# A nanobody against a Streptomyces ricin B lectin domain

The site on this ricin B lectin domain-containing protein from Streptomyces poses a mixed chemical problem. It combines a tryptophan on a strand, a loop bearing arginine and serine, and a glycine-rich stretch that offers mostly backbone. A binder has to reconcile nonpolar packing with directional hydrogen bonds across all three. Every complex here is a model, and every binding outcome is a prediction drawn from those models.

Target sequence: MKSTKNMKRLGLSAGALALGFSALVPTSPAQAAAGGTTFHLVNQATGKCLQMDWEGEKITQAKCKNTKKQWWGNWGGKLYSEYNRASWCMAHSGKEKALYARNCSDSQVWGWTSLKPNAKTSIASAKCGYLKVVDGKVKCGKRTGIGSEPGRKKMTWIIKY

Starting nanobody: QVQLVESGGGLVQTGDSLRLSCAASGRTFSDYVMGWFRQAPGKERELVAAINQDGSLTYYADFAKGRFTISRDNAKNMLYLRMSSLKPEDTAVYYCAAIEGARGYQLASAYDYWGQGTQVTVSS

Co-folded model of the target and the binder:
Amino acid sequence: MKSTKNMKRLGLSAGALALGFSALVPTSPAQAAAGGTTFHLVNQATGKCLQMDWEGEKITQAKCKNTKKQWWGNWGGKLYSEYNRASWCMAHSGKEKALYARNCSDSQVWGWTSLKPNAKTSIASAKCGYLKVVDGKVKCGKRTGIGSEPGRKKMTWIIKY
Amino acid sequence: QVQLVESGGGLVQTGDSLRLSCAASGRTFSDYVMGWFRQAPGKERELVAAINQDGSLTYYADFAKGRFTISRDNAKNMLYLRMSSLKPEDTAVYYCAAIEGARGYQLASAYDYWGQGTQVTVSS
């Protein structure tokens, strides 16, 4: 009985990182526009959009444009793009390594600090850490630039609906 | 384009189980996100459950969680809804629906293709 509940509905906030509970739970705007809508994720440091090119390929960033590759959806904490049928989700391959498009059954749940339109948000997975751009490459891992705004921007994403 | 035909509805008693089927014809069934919706008299269509293209992601409305199971068989071009512990308030016409892509998958207005529906009536 308790195995699922003890999961800790508590610890089950799969993205229950040091970000705090509200940071890992979808906010009202995402739920209000929920219905499964899609969005761009703009890296604050680079001004570029998160992109999924093809199944099995690295997750990248590119100049923001209206392409299915850059329209992302949140399905139960898993992130897919409109380009590759909603069967391919962003998956990390380890701390400080590239992320890839993998089958959603083999991908991870991502937690968020905000889902409000135009919000500056952090996105993180329990085993990898923060989604970020370092040296032009998309990775997840440790916080960037502890105590510095330029470093913090590398792991900050702006949600554009 | 895809064409959808539901079957498996009928009259059952409270507590019974029922499996609805949706046969898809046309090209590329596996490219569609599928949903089951229901509509009781005088009410709007409401989402029951949705499933992504390969079945790796599912979504359930609160009233369906724990009682209903959505599944698909892409080799047979079939969508299913297994309903258990049925209640009189589950009485409705049940529709299968499809969209390309997944944007708006929880909203009836996002679905482009619809079946004609199958009636489920749950008696006391």

Numbering runs sequentially along each chain, without an antibody scheme. Each candidate is built from the best design so far and compared with it.

## Around the target's Trp75

The first candidate swaps tyrosine 105 to valine in CDR3, and predicted binding is greatly reduced. The tyrosine rests against the target's Gly36 and Trp75 while its backbone bonds to Gly35. With valine, no reliable pose emerges, perhaps because a short branched side chain cannot span those two surfaces.

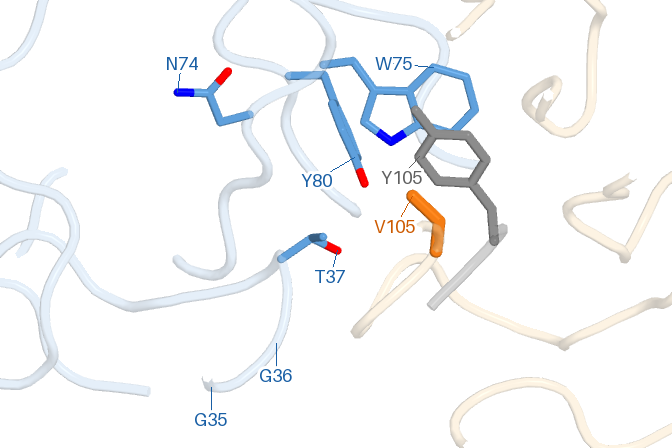
Tyrosine 105 to valine near target Gly35, Gly36 and Trp75, with the old side chain gray, the new one orange and the target's residues blue. The close-ups each come from a single predicted structure, whose polar contacts are dashed; the description keeps to bonds found in a majority of the models.

Changing asparagine 52 to tryptophan in CDR2 gives a candidate that is far inferior by the score. The asparagine lies against the target's Trp75 and hydrogen-bonds to the Ala86 backbone. Tryptophan touches more of the target, including Tyr80, Ser87 and Cys104, but gives up that bond, and the binder's Asp54 and Leu57 each lose a contact. Even new bonds to the target's Arg85 do not compensate, suggesting that this spot suits a small polar residue.

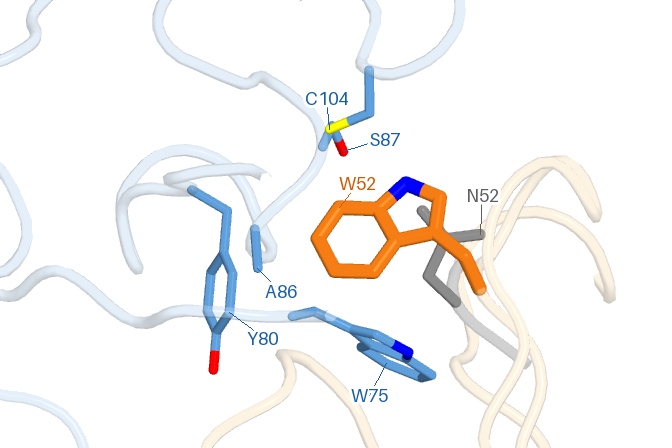
Asparagine 52 to tryptophan beside target Trp75, Tyr80 and Ala86.

With tyrosine 105 to asparagine, predicted affinity is much lower. The model again finds no dependable placement. Since both a polar and a nonpolar replacement fare badly, the broad ring against the target's Gly36 and Trp75 is probably what matters.

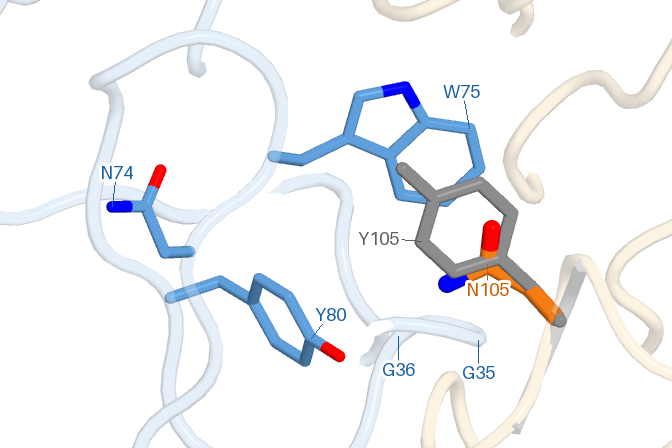
Tyrosine 105 to asparagine near target Gly36 and Trp75.

## The target's loop from Arg85 to Ser87

Swapping aspartate 54 to asparagine in CDR2 reduces predicted binding. The aspartate accepts hydrogen bonds from the target's Ser87 and Asn103, whereas the neutral amide only leans on Ser87. The binder's Gln53 gains a bond to the target's Arg85 backbone, but CDR3 loses backbone bonds to Gly35 and Gly36. The carboxylate may help hold the whole binder in register.

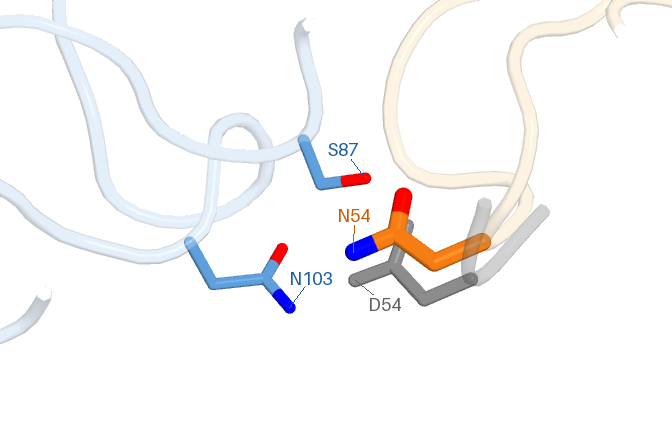
Aspartate 54 to asparagine beside target Ser87 and Asn103.

Next door, glutamine 53 to leucine is far inferior by the score. The glutamine lies along the target's Arg85. Leucine yields no trustworthy complex, so there are no new contacts to explain the loss.

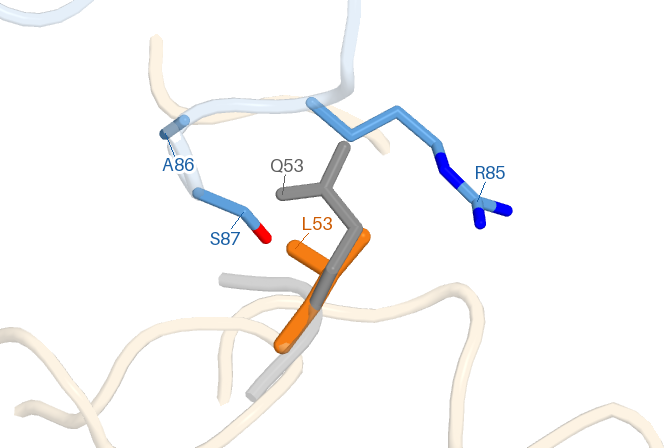
Glutamine 53 to leucine near target Arg85, Ala86 and Ser87.

Predicted affinity is also much lower for glutamine 53 to methionine. Methionine still meets the target's Arg85, yet the binder's residues 105 to 107 lose bonds and packing at Gly35. The local contact does not explain this distant effect.

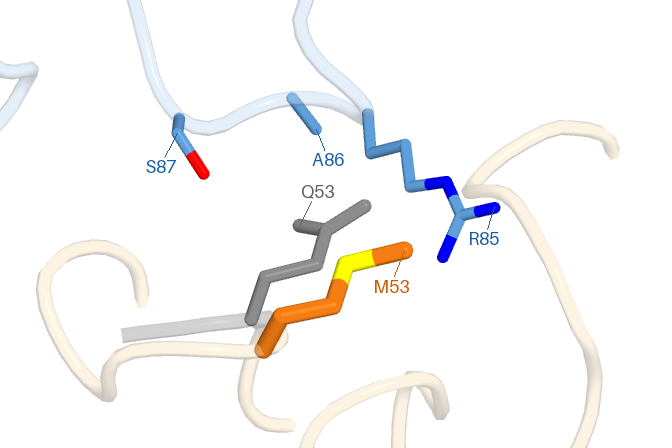
Glutamine 53 to methionine near target Arg85, Ala86 and Ser87.

## The target's glycine-rich loop and the flank of Trp75

The swap of glycine 104 to tyrosine in CDR3 sharply reduces predicted binding. The glycine bonds backbone to backbone with the target's Gly36, and the variant has no convincing pose. Such a close approach probably leaves little room for a ring.

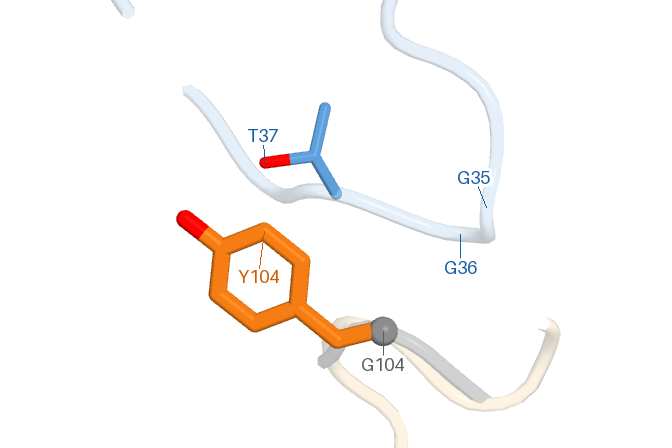
Glycine 104 to tyrosine near target Gly35, Gly36 and Thr37.

Three CDR2 swaps come together: serine 56 to methionine, leucine 57 to methionine and tyrosine 59 to phenylalanine. The candidate is inferior by the score. Met56 firms up a glancing contact with the target's Ser105, and Met57 adds Ala86 and Cys89 to leucine's partners, Trp75, Lys78 and Cys104. However, Phe59 only grazes Trp75, and the binder's Asp54 loses its bond to the target's Asn103. No single swap can be blamed.

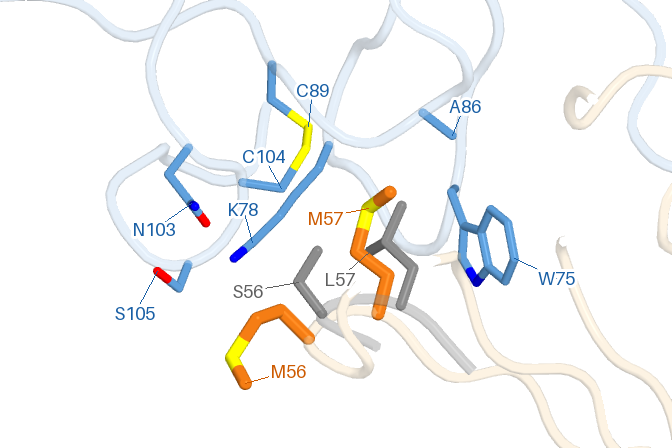
Serine 56 to methionine and leucine 57 to methionine, near target Trp75, Cys89, Cys104 and Ser105.

For arginine 103 to asparagine in CDR3, predicted affinity is higher. The arginine lies across the target's Thr37 and Thr38, with a hydrogen bond to Thr38. Asparagine leaves Thr37 but bonds to both the side chain and the backbone of Thr38. A compact amide, able to donate and accept, seems well matched to this threonine. This candidate becomes the best design so far.

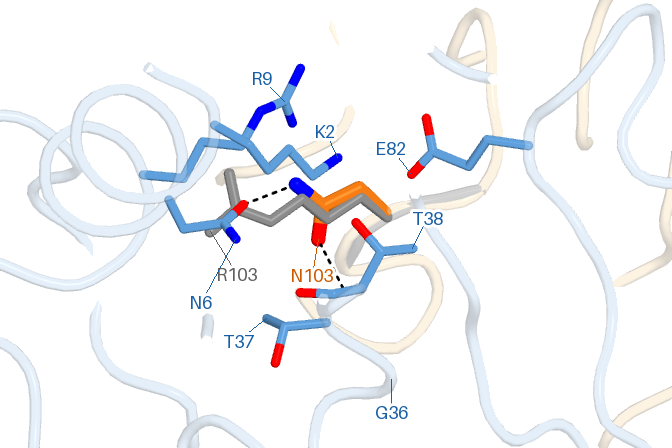
Arginine 103 to asparagine beside target Thr37 and Thr38.

## CDR2 and CDR3 on either side of the target's Trp75

Predicted binding is reduced by tyrosine 59 to serine. Serine still touches the target's Trp75, but the pose moves and the binder's Ala50 loses contact with that ring. Given that phenylalanine also appears in an inferior candidate, the full tyrosine, hydroxyl included, may fit best.

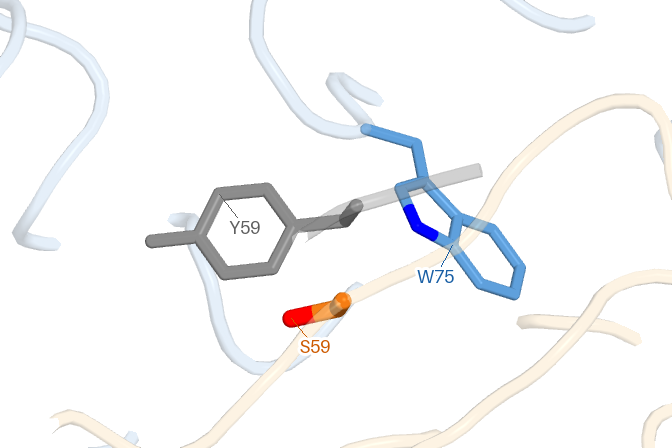
Tyrosine 59 to serine beside target Trp75.

On its own, leucine 57 to methionine gives much lower predicted affinity. Leucine sits against the target's Trp75, Lys78 and Cys104, while this variant cannot be placed reliably. Methionine does fit here in the earlier triple swap, so simple crowding is an unlikely explanation.

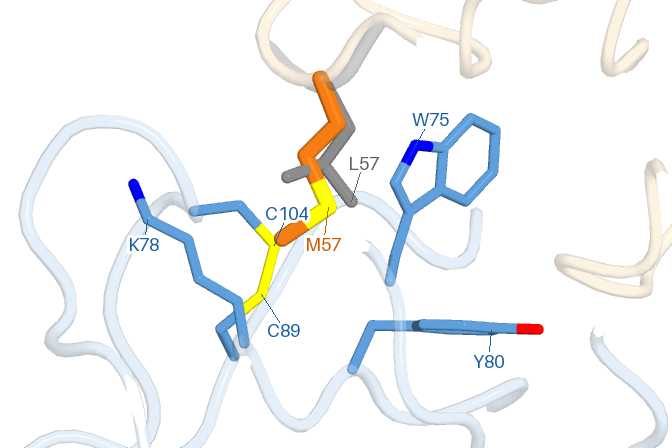
Leucine 57 to methionine near target Trp75, Lys78 and Cys104.

A candidate with aspartate 54 to valine is far inferior by the score. Valine keeps contact with the target's Ser87 but cannot replace the hydrogen bonds to it and to Asn103. The binder's Ala50 also leaves the target's Trp75, and Leu57 leaves Lys78. As with asparagine, removing the carboxylate appears to loosen more than its own contacts.

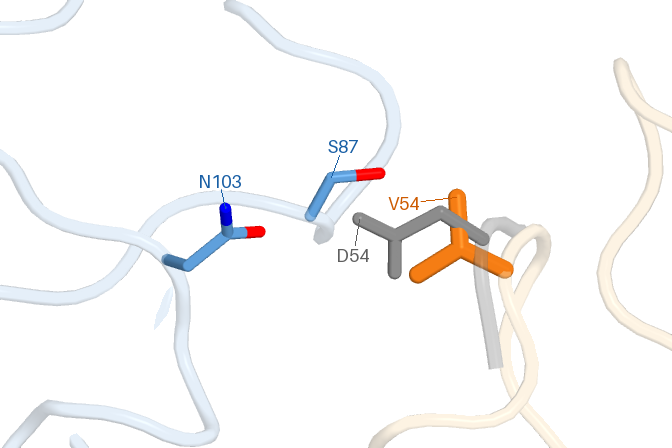
Aspartate 54 to valine beside target Ser87 and Asn103.

Combining glycine 104 to phenylalanine, tyrosine 105 to asparagine and alanine 108 to leucine greatly reduces predicted binding. No credible pose remains to replace the contacts with the target's Gly36 and Trp75. This agrees with the single swaps at 104 and 105, and says little about Ala108, which has no steady target contact.

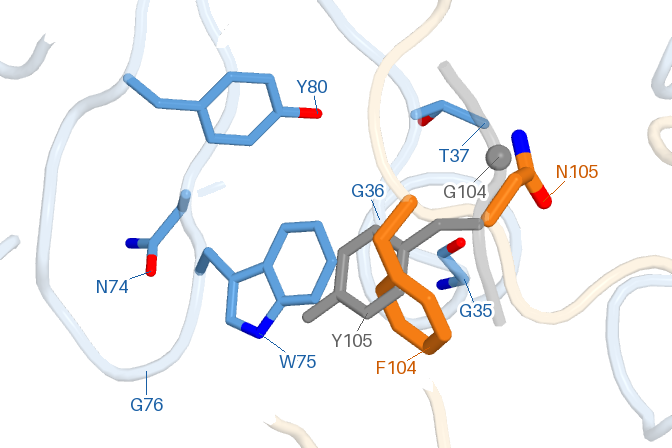
Glycine 104 to phenylalanine and tyrosine 105 to asparagine, near target Gly36 and Trp75.

Another candidate combines valine 33 to isoleucine in CDR1, leucine 57 to methionine and leucine 107 to arginine in CDR3. It is superior by the score. Ile33 keeps valine's contact with the target's Trp75, and Met57 again extends to Ala86 and Cys89. Arg107 retains leucine's packing on Gly35 and adds hydrogen bonds to Thr37 and the Ala34 backbone, as suits a long donor beside an open loop. The pose shifts, and the binder's Ala102 now meets the target's Arg85. All three swaps carry forward, with credit going to the set, since Met57 alone fares badly.

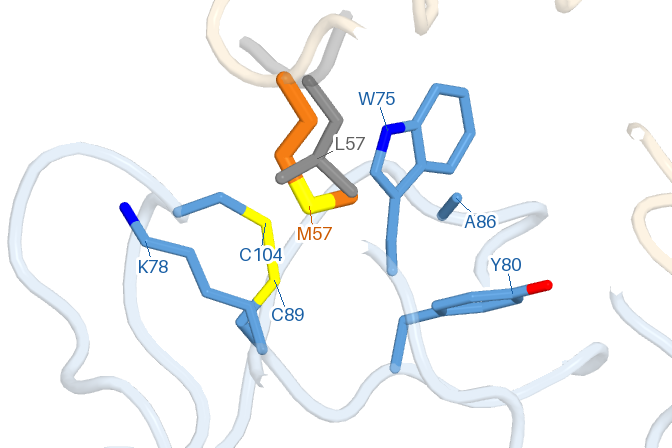
Leucine 57 to methionine among target Trp75, Lys78, Ala86, Cys89 and Cys104.

## The base of CDR3 and the approach to the target's Arg85

Isoleucine 99 to leucine leaves predicted binding essentially unchanged. Neither side chain makes steady contact with the target, so the binder keeps Ile99.

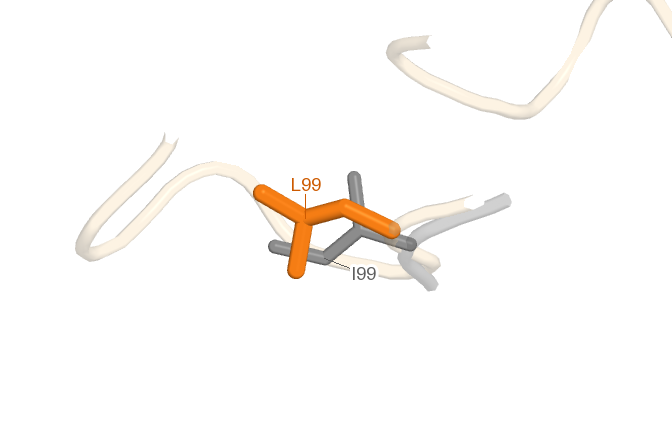
Isoleucine 99 to leucine, with no target residue near enough to draw.

Together, aspartate 31 to glutamate, isoleucine 51 to lysine and asparagine 103 to tyrosine give much lower predicted affinity. Beforehand, the binder's Asp31 forms a salt bridge with the target's Arg85, Ile51 just brushes Trp75, and the asparagine bonds to Thr38. Afterward, the pose is too uncertain to read. Losing the amide or putting charge at a normally inward-facing position could each contribute.

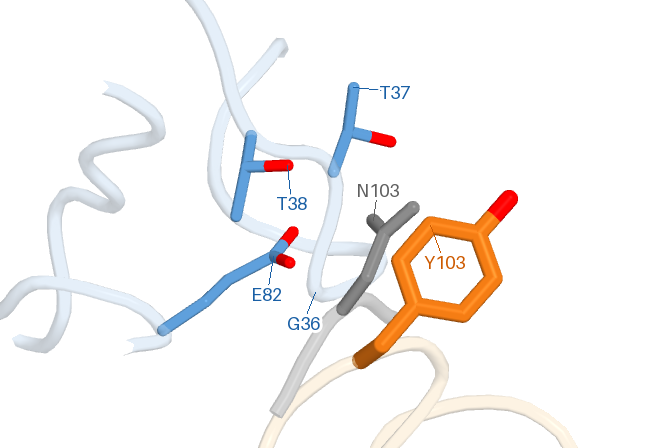
Asparagine 103 to tyrosine near target Thr37, Thr38 and Glu82.

With glutamine 53 to proline, predicted binding is improved. Proline gives up a hydrogen bond to the target's Arg85 backbone but still packs against that residue. The binder's Glu100 gains a salt bridge to Arg85, Ile33 reaches Ala86 and Ser56 reaches Ser105. Meanwhile, Asp54 loses its bond to the target's Asn103, and Met57 leaves Ala86. Because leucine and methionine fare badly here, albeit in an earlier background, the benefit may come from proline shaping the loop rather than from hydrophobicity. The swap is kept.

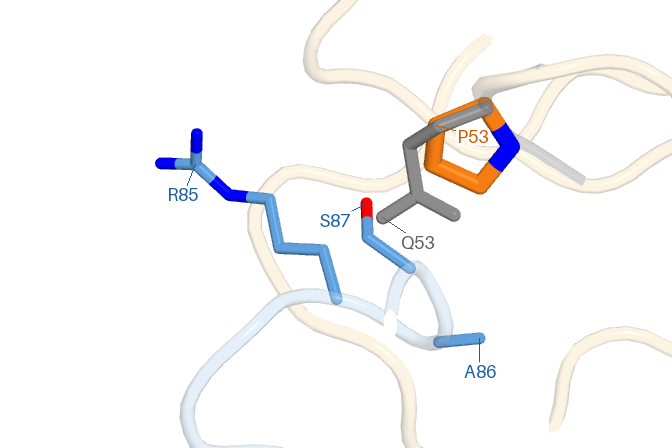
Glutamine 53 to proline beside target Arg85, Ala86 and Ser87.

## What this target wants

The best design overall carries Ile33, Pro53, Met57, Asn103 and Arg107. Its modeled interface is confident, and its predicted affinity is far higher than that of the starting nanobody.

Final nanobody: QVQLVESGGGLVQTGDSLRLSCAASGRTFSDYIMGWFRQAPGKERELVAAINPDGSMTYYADFAKGRFTISRDNAKNMLYLRMSSLKPEDTAVYYCAAIEGANGYQRASAYDYWGQGTQVTVSS

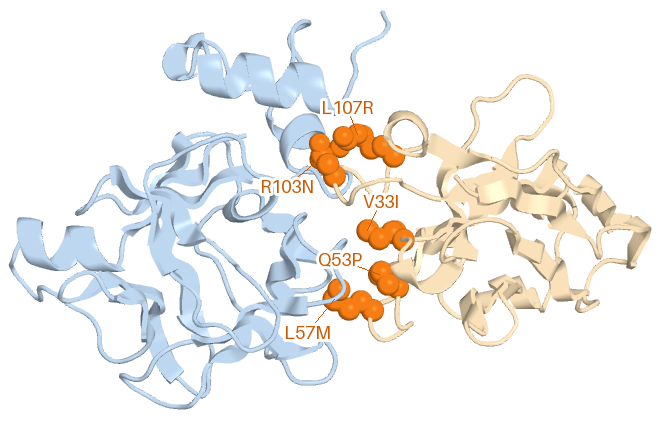
The final complex, with the target pale blue, the binder pale orange and the changed side chains as orange spheres.

The predictions favor surrounding the target's Trp75 with tyrosines at binder positions 59 and 105, a small polar Asn52, and nonpolar side chains at 33 and 57. Met57 is supported only in the company of Ile33 and Arg107.

Along the target's Ala34 to Thr38, they favor close backbone pairing through binder residues 104 to 106, with glycine at 104, a short amide at 103 and, within that same trio of swaps, arginine at 107. At the target's Arg85, they favor a compact, rigid Pro53 with the Glu100 carboxylate nearby. Asp54 outperforms both replacements tried, although it is not among the final model's main contacts.

The models argue against rings at 52 or 104, smaller residues at 59 or 105, leucine or methionine at 53, and removing the charge at 54. Extra contact alone does not raise predicted affinity, especially when it costs hydrogen bonds elsewhere.